Minibinder variants against a ficolin-3-like protein from Pomacea canaliculata

The target was a ficolin-3-like protein from the snail Pomacea canaliculata, possibly a single domain of it, and the binder was an 88-residue minibinder.

Target sequence: MRSLPCLVSGLSAIHELTYYTHWDLRVDIVDGRGERRYAEYGYWFLYGASNNYELLMYSYSGDAGDELGPSNRKEFSTYDRDPTGCVRARHSAWWYPDDCGRAYLNSPSASGNVWGDYSNLQFSEIKVRPDYSTLGLTPPPRRMEPRR

Starting design: QYLSLSIAMDQNPKYGNRPDVWLVMRMVNVSDEEFEKEFKKQFKLIKKFLKVWMKLVKNPDDEKLRKKLEKLAEKIEKQSEKMEKKAQ

Predicted starting complex, target first:
Amino acid sequence: MRSLPCLVSGLSAIHELTYYTHWDLRVDIVDGRGERRYAEYGYWFLYGASNNYELLMYSYSGDAGDELGPSNRKEFSTYDRDPTGCVRARHSAWWYPDDCGRAYLNSPSASGNVWGDYSNLQFSEIKVRPDYSTLGLTPPPRRMEPRR
Amino acid sequence: QYLSLSIAMDQNPKYGNRPDVWLVMRMVNVSDEEFEKEFKKQFKLIKKFLKVWMKLVKNPDDEKLRKKLEKLAEKIEKQSEKMEKKAQ
Repeated sequence: MRSLPCLVSGLSAIHELTYYTHWDLRVDIVDGRGERRYAEYGYWFLYGASNNYELLMYSYSGDAGDELGPSNRKEFSTYDRDPTGCVRARHSAWWYPDDCGRAYLNSPSASGNVWGDYSNLQFSEIKVRPDYSTLGLTPPPRRMEPRR
Repeated sequence: QYLSLSIAMDQNPKYGNRPDVWLVMRMVNVSDEEFEKEFKKQFKLIKKFLKVWMKLVKNPDDEKLRKKLEKLAEKIEKQSEKMEKKAQ
């Protein structure tokens, strides 16, 4: 494996670990008032470097709002590749739509992260789980179980 | 700005003996050669973890695979703690 800048190495690593199927995405946040909320997407897929780490996600559920919807099918923007100007404007690398959207969770501190109307987050976490149905196993029940 | 990787593993009765496994992505505020070295170690551990996990998913009653998976999860957690301290 060739050594890359850390941010790009992270996405390359995630792609290598996940490219063979699609996954479930879960986002957990705690807003500035301490209220816990979540978003789940029953389909998540990340393309590799040759597609500028384009992101796919579908099948939203949860109580945080579908704020990643605008990032669907968008490429990952960085400081050195910022075609929309959103990285420079928001100070965070992310999958920005043309209008910079309503969510980005790539700040070094949670308070710099934004999810819809929730800013000054106390906590945020992004995680993915393999879809057991695509692995040829008995399909799991529909997801409505929040992760802790 | 970097993304760090970790694994969360849990028991979920809906999946029987198959563990509920999550790849967790965390932001870190470190950019140097020492962090990249530790990230490569974490990446290797996670790759091995997922290979063992996929075998266990197909053979959920295999106690040797389950113990190997738990041992790898412990190594990943320790490596994550090391990387988080360096990211402060």

All structures here were predicted, and all binding outcomes were computed from them, not measured.

The starting design sat across a target helix and a target strand. The binder's second strand paired with the target's, with backbone hydrogen bonds from binder Leu23 to target Val128 and from binder Met25 to target Ile126. Beside these, binder Asp20 formed a salt bridge with target Arg129. The binder's first strand and first helix covered the target helix around Gly10, Ala13, Ile14 and Leu17, and binder Lys47 paired with target Glu16. Farther along, binder Trp53 rested against target Pro130, Tyr132 and Leu135.

Each variant carried two mutations in the binder and was compared with the baseline, the best design up to that point.

1. Consider D20A and F43A. Relative to the baseline, predicted affinity was lowered. Ala20 gave up the salt bridge to target Arg129, and Ala43 only grazed the target's Ala13 and Leu17, which the phenylalanine had covered. The binder's Lys47 also lost its salt bridge to target Glu16. Either truncation could have been responsible.

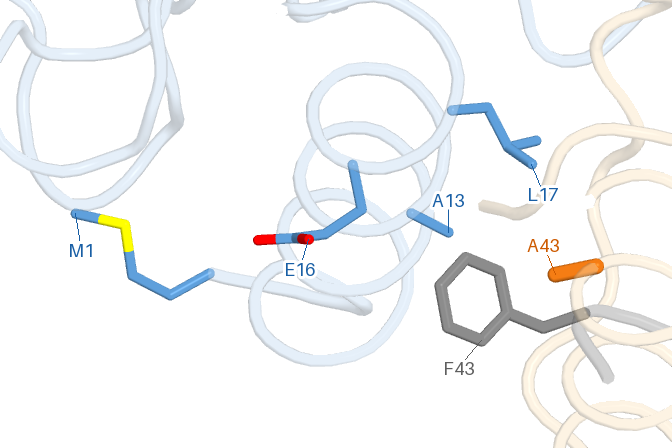
F43A beside target Ala13, Glu16 and Leu17, with the old side chain in gray, the new one in orange and target residues in blue. These views use one predicted model apiece and draw its polar contacts as dashes; some don't hold up in repeat predictions, and the text doesn't count them.

2. With F35E and F39I installed, the design was predicted to be an inferior binder. Position 35 had no lasting target contact either way. Phe39 had lain over target Gly10 and Ala13, whereas Ile39 met target Leu7 and Val8 in a shifted pose. Such small helix residues leave a flat patch, which may suit a ring better than a branched side chain.

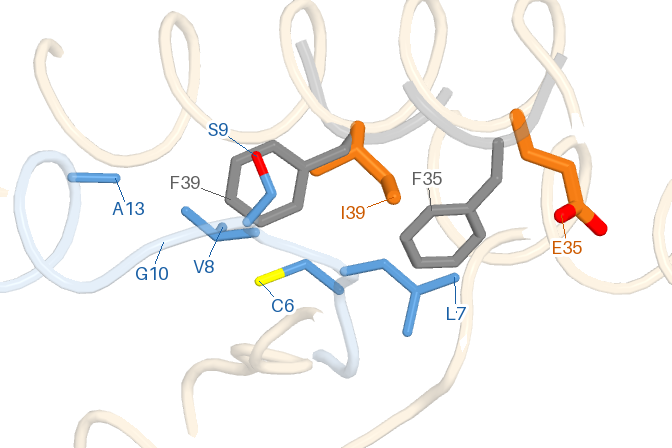
F39I and F35E near target Leu7, Val8, Gly10 and Ala13.

3. Against the target, the E36D and F43L variant was predicted to perform on a par with the baseline, which stayed in place. Asp36 lost only a glancing touch with target Cys6. Leu43 kept target Ala13 but let go of Glu16 and Leu17, suggesting that an aromatic ring was not essential there.

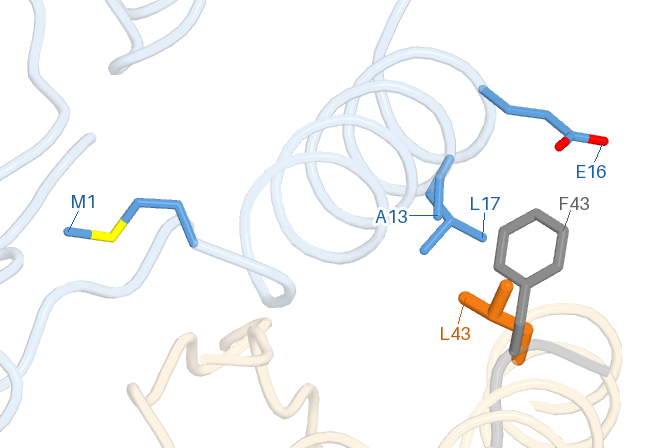
F43L beside target Ala13, Glu16 and Leu17.

4. W22R and M25K made the modelled binding far worse. Trp22 had spread over target Arg26, Lys127, Val128 and Arg129, while Met25 had nestled among target Ile14, Ile126 and Val128. The binder adopted a different pose, in which neither replacement held the target. Putting arginine against a basic patch and lysine into a hydrophobic one could each be costly.

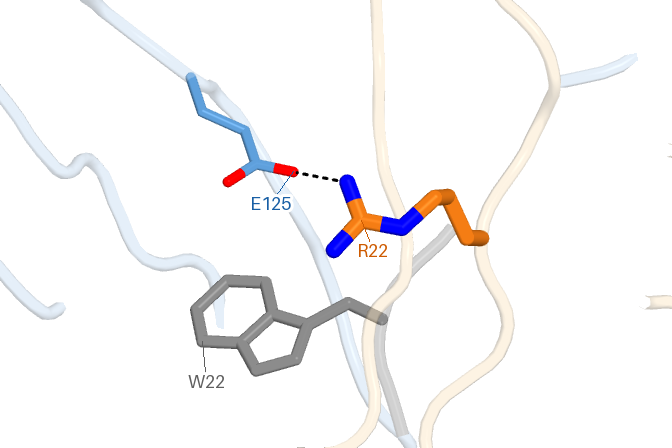
W22R near target Glu125, with the old binder laid onto the new pose.

5. Consider L5Q with F43L. Predicted affinity fell below the baseline's. Gln5 still lay against target Ile14, and Leu43 reached target Ala13 and Leu17. Since F43L had been tolerated in variant 3, suspicion fell on L5Q, which put a polar amide against a hydrophobic side chain.

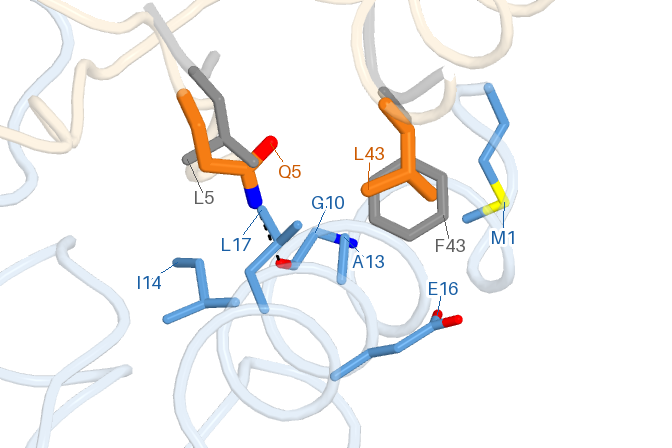
F43L and L5Q along target Ala13, Ile14, Glu16 and Leu17.

6. With Y2F and F39I in place, the model gave an inferior binder. Phe2 kept the tyrosine's contact with target Cys6, but Ile39 made no lasting contact, leaving its place over target Gly10 and Ala13. Both variants containing F39I had now fared worse, consistent with a preference for phenylalanine, though neither tested it alone.

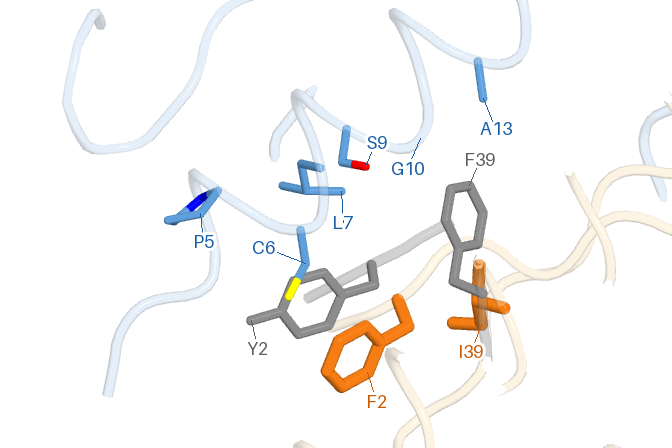
Y2F and F39I near target Cys6, Leu7, Gly10 and Ala13.

7. The Y15V and L23Y variant was predicted to perform far worse than the baseline. No reliable pose emerged, so new contacts could not be read. Tyr15 had touched target Pro140 from a loop, whereas Leu23 had sat between target Leu17 and Val128 within the strand pairing. A bulky, hydroxyl-bearing ring plausibly did not fit that central space.

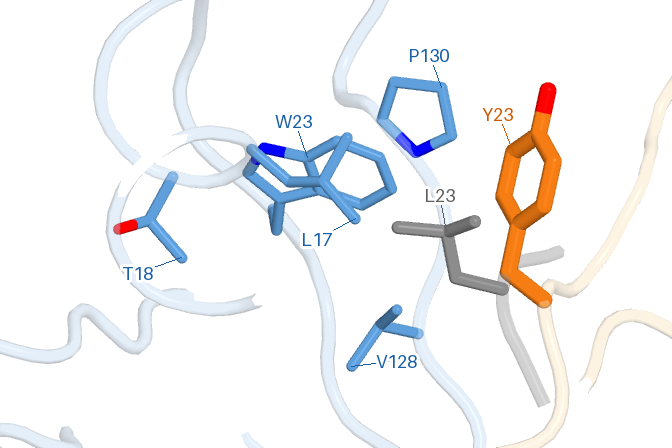
L23Y among target Leu17, Trp23, Val128 and Pro130.

8. K14M and M27Q left predicted binding about the same, and neither was kept. Met14 dropped the lysine's contact with target Pro141. Gln27 retained target Asn106 and added Ser107, so this polar loop appeared to accept an amide as readily as methionine.

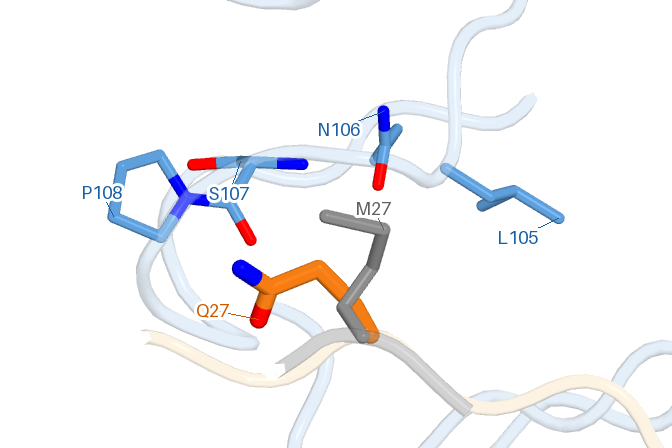
M27Q against target Asn106, Ser107 and Pro108.

9. Consider Q1M and F43V. Predicted affinity was raised, and both mutations entered the baseline. Met1 traded a hydrogen bond to the backbone of target Asn106 for nonpolar contact with Pro108. Val43 still covered target Ala13 and Leu17, while binder Met27 newly reached target Leu7 and binder Leu50 reached target Trp23. The smaller valine may have let the helices settle together, but its share could not be separated from that of Met1.

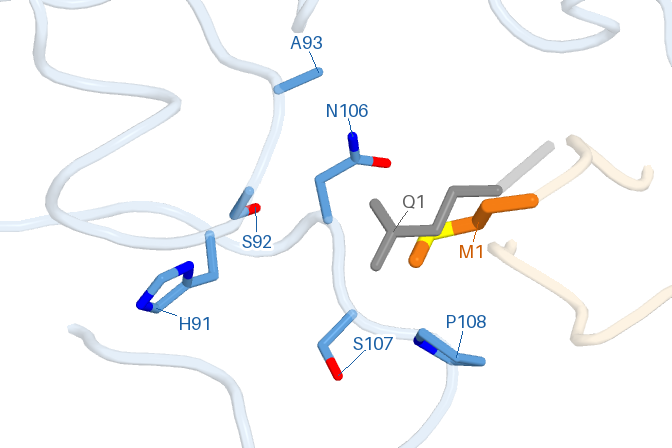
Q1M near target Asn106, Ser107 and Pro108.

10. With L3R and V24A installed, the design was expected to be an inferior binder. Leu3 had covered target Gly10 and Ile14, but Arg3 merely brushed target Leu11. Ala24 scarcely reached target Glu125 and Lys127, where valine had rested. Both mutations thinned the nonpolar packing, a likely reason for the decline.

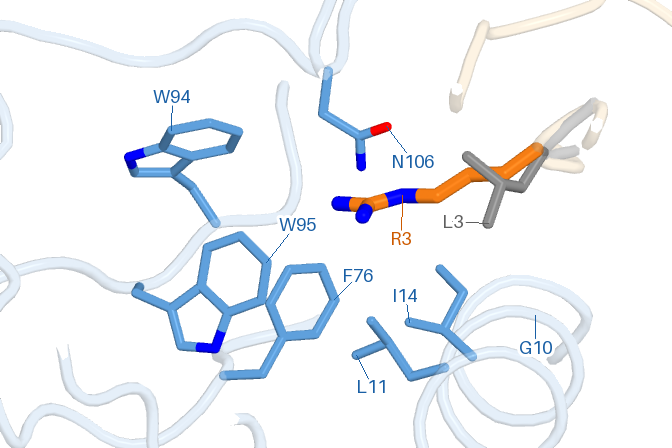
L3R near target Gly10, Leu11 and Ile14.

11. Against the target, the L23A and V24L variant performed far worse than the baseline in the prediction. Ala23 kept the backbone hydrogen bond to target Val128 but lost the side-chain packing, while Leu24 preserved valine's contacts. Binder Leu5 and Met25 also slipped off target Ile14 and Val128, respectively. Backbone pairing apparently was not enough without a side chain filling the space beside it.

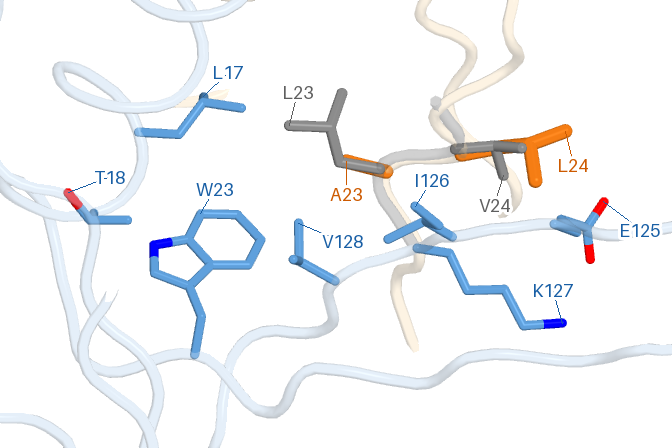
L23A and V24L near target Leu17, Glu125, Lys127 and Val128.

12. V21L and V43Y made the predicted binding worse. Leu21 settled on target Pro130, which valine had only skimmed. Tyr43 kept target Ala13 and Leu17 and added a hydrogen bond to Glu16. However, the pose shifted, and binder Met1, Met25 and Met27 each lost packing. The extra bulk may have cost more elsewhere than it gained locally.

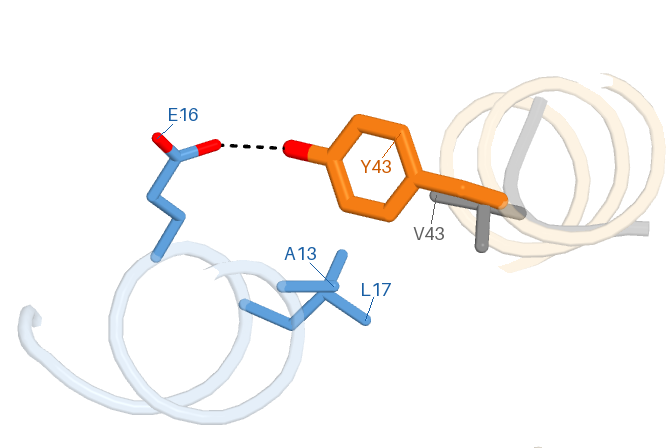
V43Y beside target Ala13, Glu16 and Leu17.

13. Consider Q11E and W53Y. Predicted affinity rose above the baseline's, and both were carried forward. Position 11 stayed clear of the target. Tyr53 kept an aromatic ring against target Pro130 and Tyr132 but gave up Leu135, and binder Met27 gained target Pro108. These modest changes did not clearly explain the improvement.

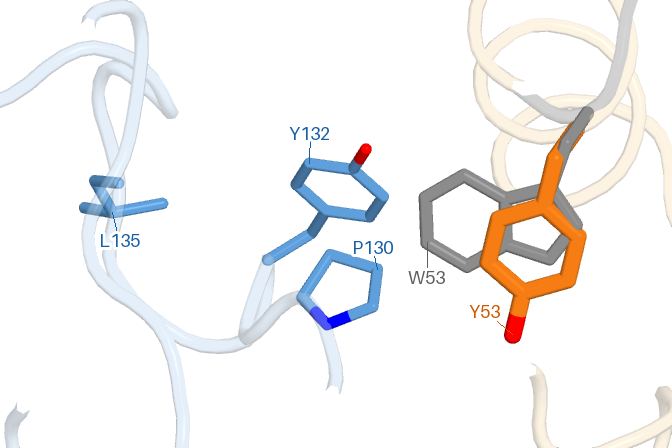
W53Y beside target Pro130, Tyr132 and Leu135.

14. With K47Y and L50V installed, the model gave a greatly inferior binder. Tyr47 still touched target Leu17 but could not replace the salt bridge to Glu16. The shorter Val50 held target Leu17 and no longer reached Trp23, and binder Met27 lost much of its packing. Lost charge pairing and lost reach probably both mattered.

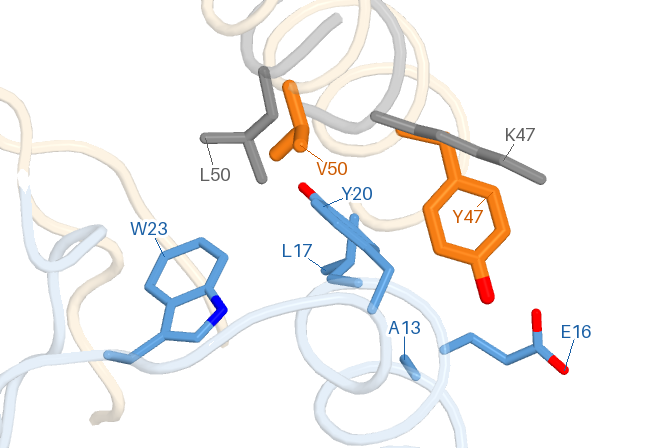
L50V and K47Y near target Glu16, Leu17 and Trp23.

15. The D20L and V28H variant was predicted to perform worse than the baseline. Leu20 exchanged the salt bridge to target Arg129 for contact with Tyr132 and Pro140. His28 lost the valine's faint touch with target Pro108. Together with variant 1, this suggested that the acid at position 20 was worth keeping, although neither variant isolated it.

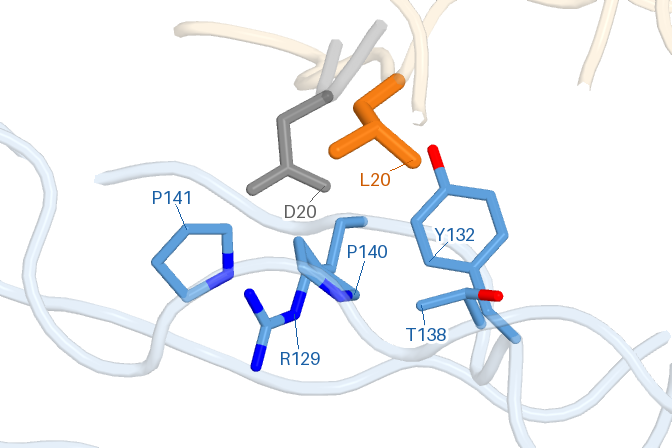
D20L near target Arg129, Tyr132 and Pro140.

16. W22A and M27P made no appreciable difference to predicted binding, and the baseline was unchanged. Ala22 kept only target Lys127 from the tryptophan's broad footprint. Pro27 held target Asn106, Ser107 and Pro108 but lost Leu7. Either the tryptophan mattered less than its size implied, or proline offset its removal. In hindsight, losing that ring seemed unlikely to explain variant 4 by itself.

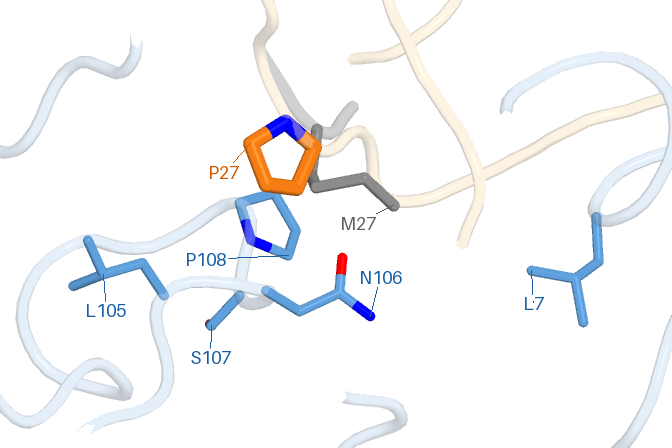
M27P near target Leu7, Asn106, Ser107 and Pro108.

17. Consider L23D and Y53L. Predicted affinity was greatly lowered, and no trustworthy pose was found. Aspartate put a charge where leucine had packed between target Leu17 and Val128, while Leu53 removed the ring from target Pro130 and Tyr132. Every replacement of binder Leu23 had accompanied a large drop, making it the likelier cause.

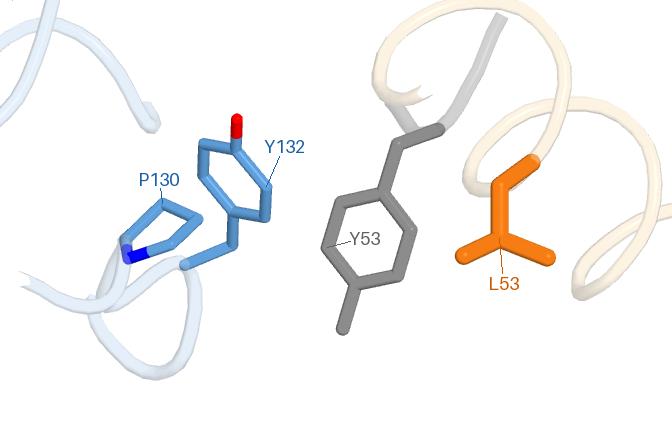
Y53L near target Pro130 and Tyr132, with the variant laid onto the earlier design's pose.

18. With M25F and F39Y in place, the design was predicted to be an inferior binder. Phe25 kept the backbone hydrogen bond and the packing on target Ile14 and Val128, but leaned on Ile126 instead of Trp44. Tyr39 covered target Gly10 and Ala13 as before. The contacts offered little explanation, though a rigid ring may fit less well than flexible methionine.

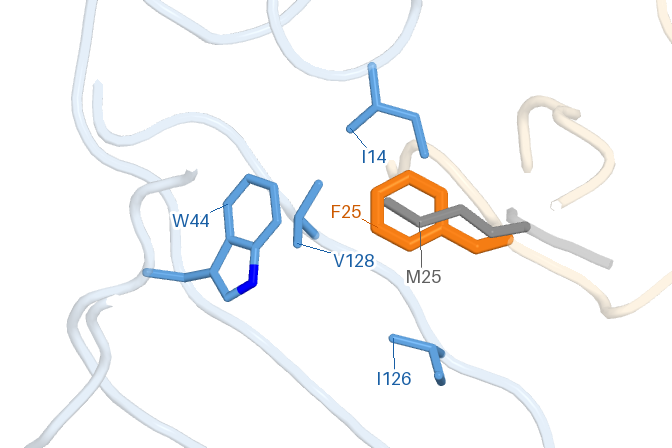
M25F among target Ile14, Trp44, Ile126 and Val128.

19. Against the target, the M27P and N29D variant was predicted to perform better than the baseline, and both mutations were kept. Pro27 again lay along target Asn106, Ser107 and Pro108, and Asp29 touched Pro108 as asparagine had. Binder Met1 moved from target Pro108 to Asn106. Proline may have stiffened the end of the strand, but it had brought no net gain alongside W22A, so Asp29 or the retained Trp22 could also have mattered.

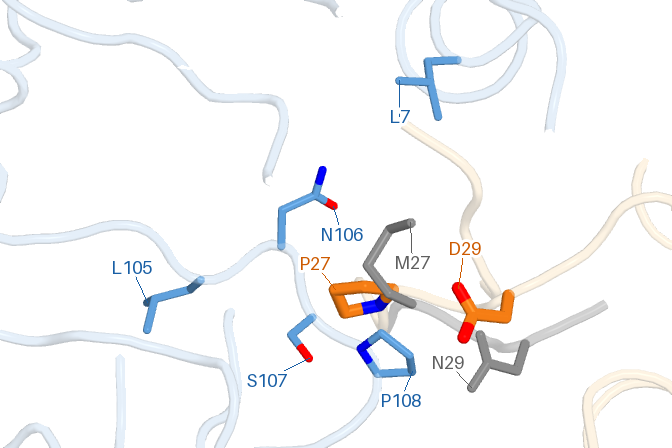
M27P and N29D near target Asn106, Ser107 and Pro108.

The best design overall was variant 19, which carried Q1M, Q11E, M27P, N29D, F43V and W53Y. It was predicted to bind far better than the start, with a confidently modelled interface.

Final design: MYLSLSIAMDENPKYGNRPDVWLVMRPVDVSDEEFEKEFKKQVKLIKKFLKVYMKLVKNPDDEKLRKKLEKLAEKIEKQSEKMEKKAQ

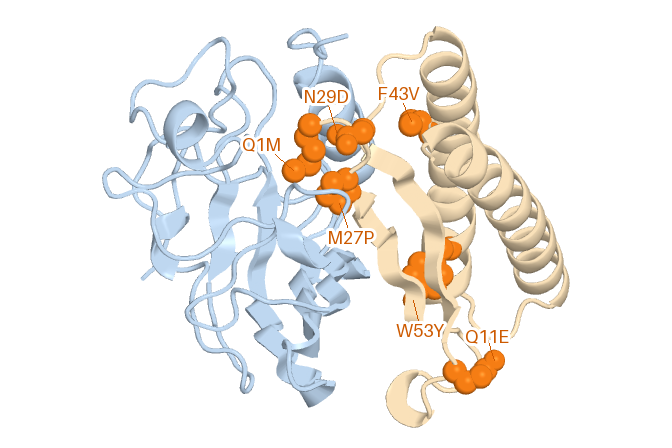
The final complex, with the target in pale blue, the binder in pale orange and side chains that differ from the start as orange spheres.

Because mutations came in pairs, the lessons for individual positions remain inferences. The predictions favored a binder strand paired with target Ile126 and Val128, with leucine at binder position 23 and methionine at 25 filling the adjoining hydrophobic space. On the target helix, they favored binder Leu3 and Leu5 against Ile14, Phe39 over Gly10 and Ala13, a medium-sized hydrophobe such as Val43 over Ala13 and Leu17, and Leu50 reaching Trp23.

Around that core, the favored designs kept binder Asp20 opposite target Arg129 and binder Lys47 opposite target Glu16, with an aromatic ring at position 53 against target Pro130 and Tyr132. Binder positions 22 and 27 appeared more forgiving, and the best prediction combined Trp22 with Met1, Pro27 and Asp29, the last three along the target loop from Asn106 to Pro108. The predictions argued against charged or polar side chains at binder positions 3, 5, 23 and 25, shrinking or enlarging Leu23, replacing Phe39, and giving up either of those salt bridges for extra packing.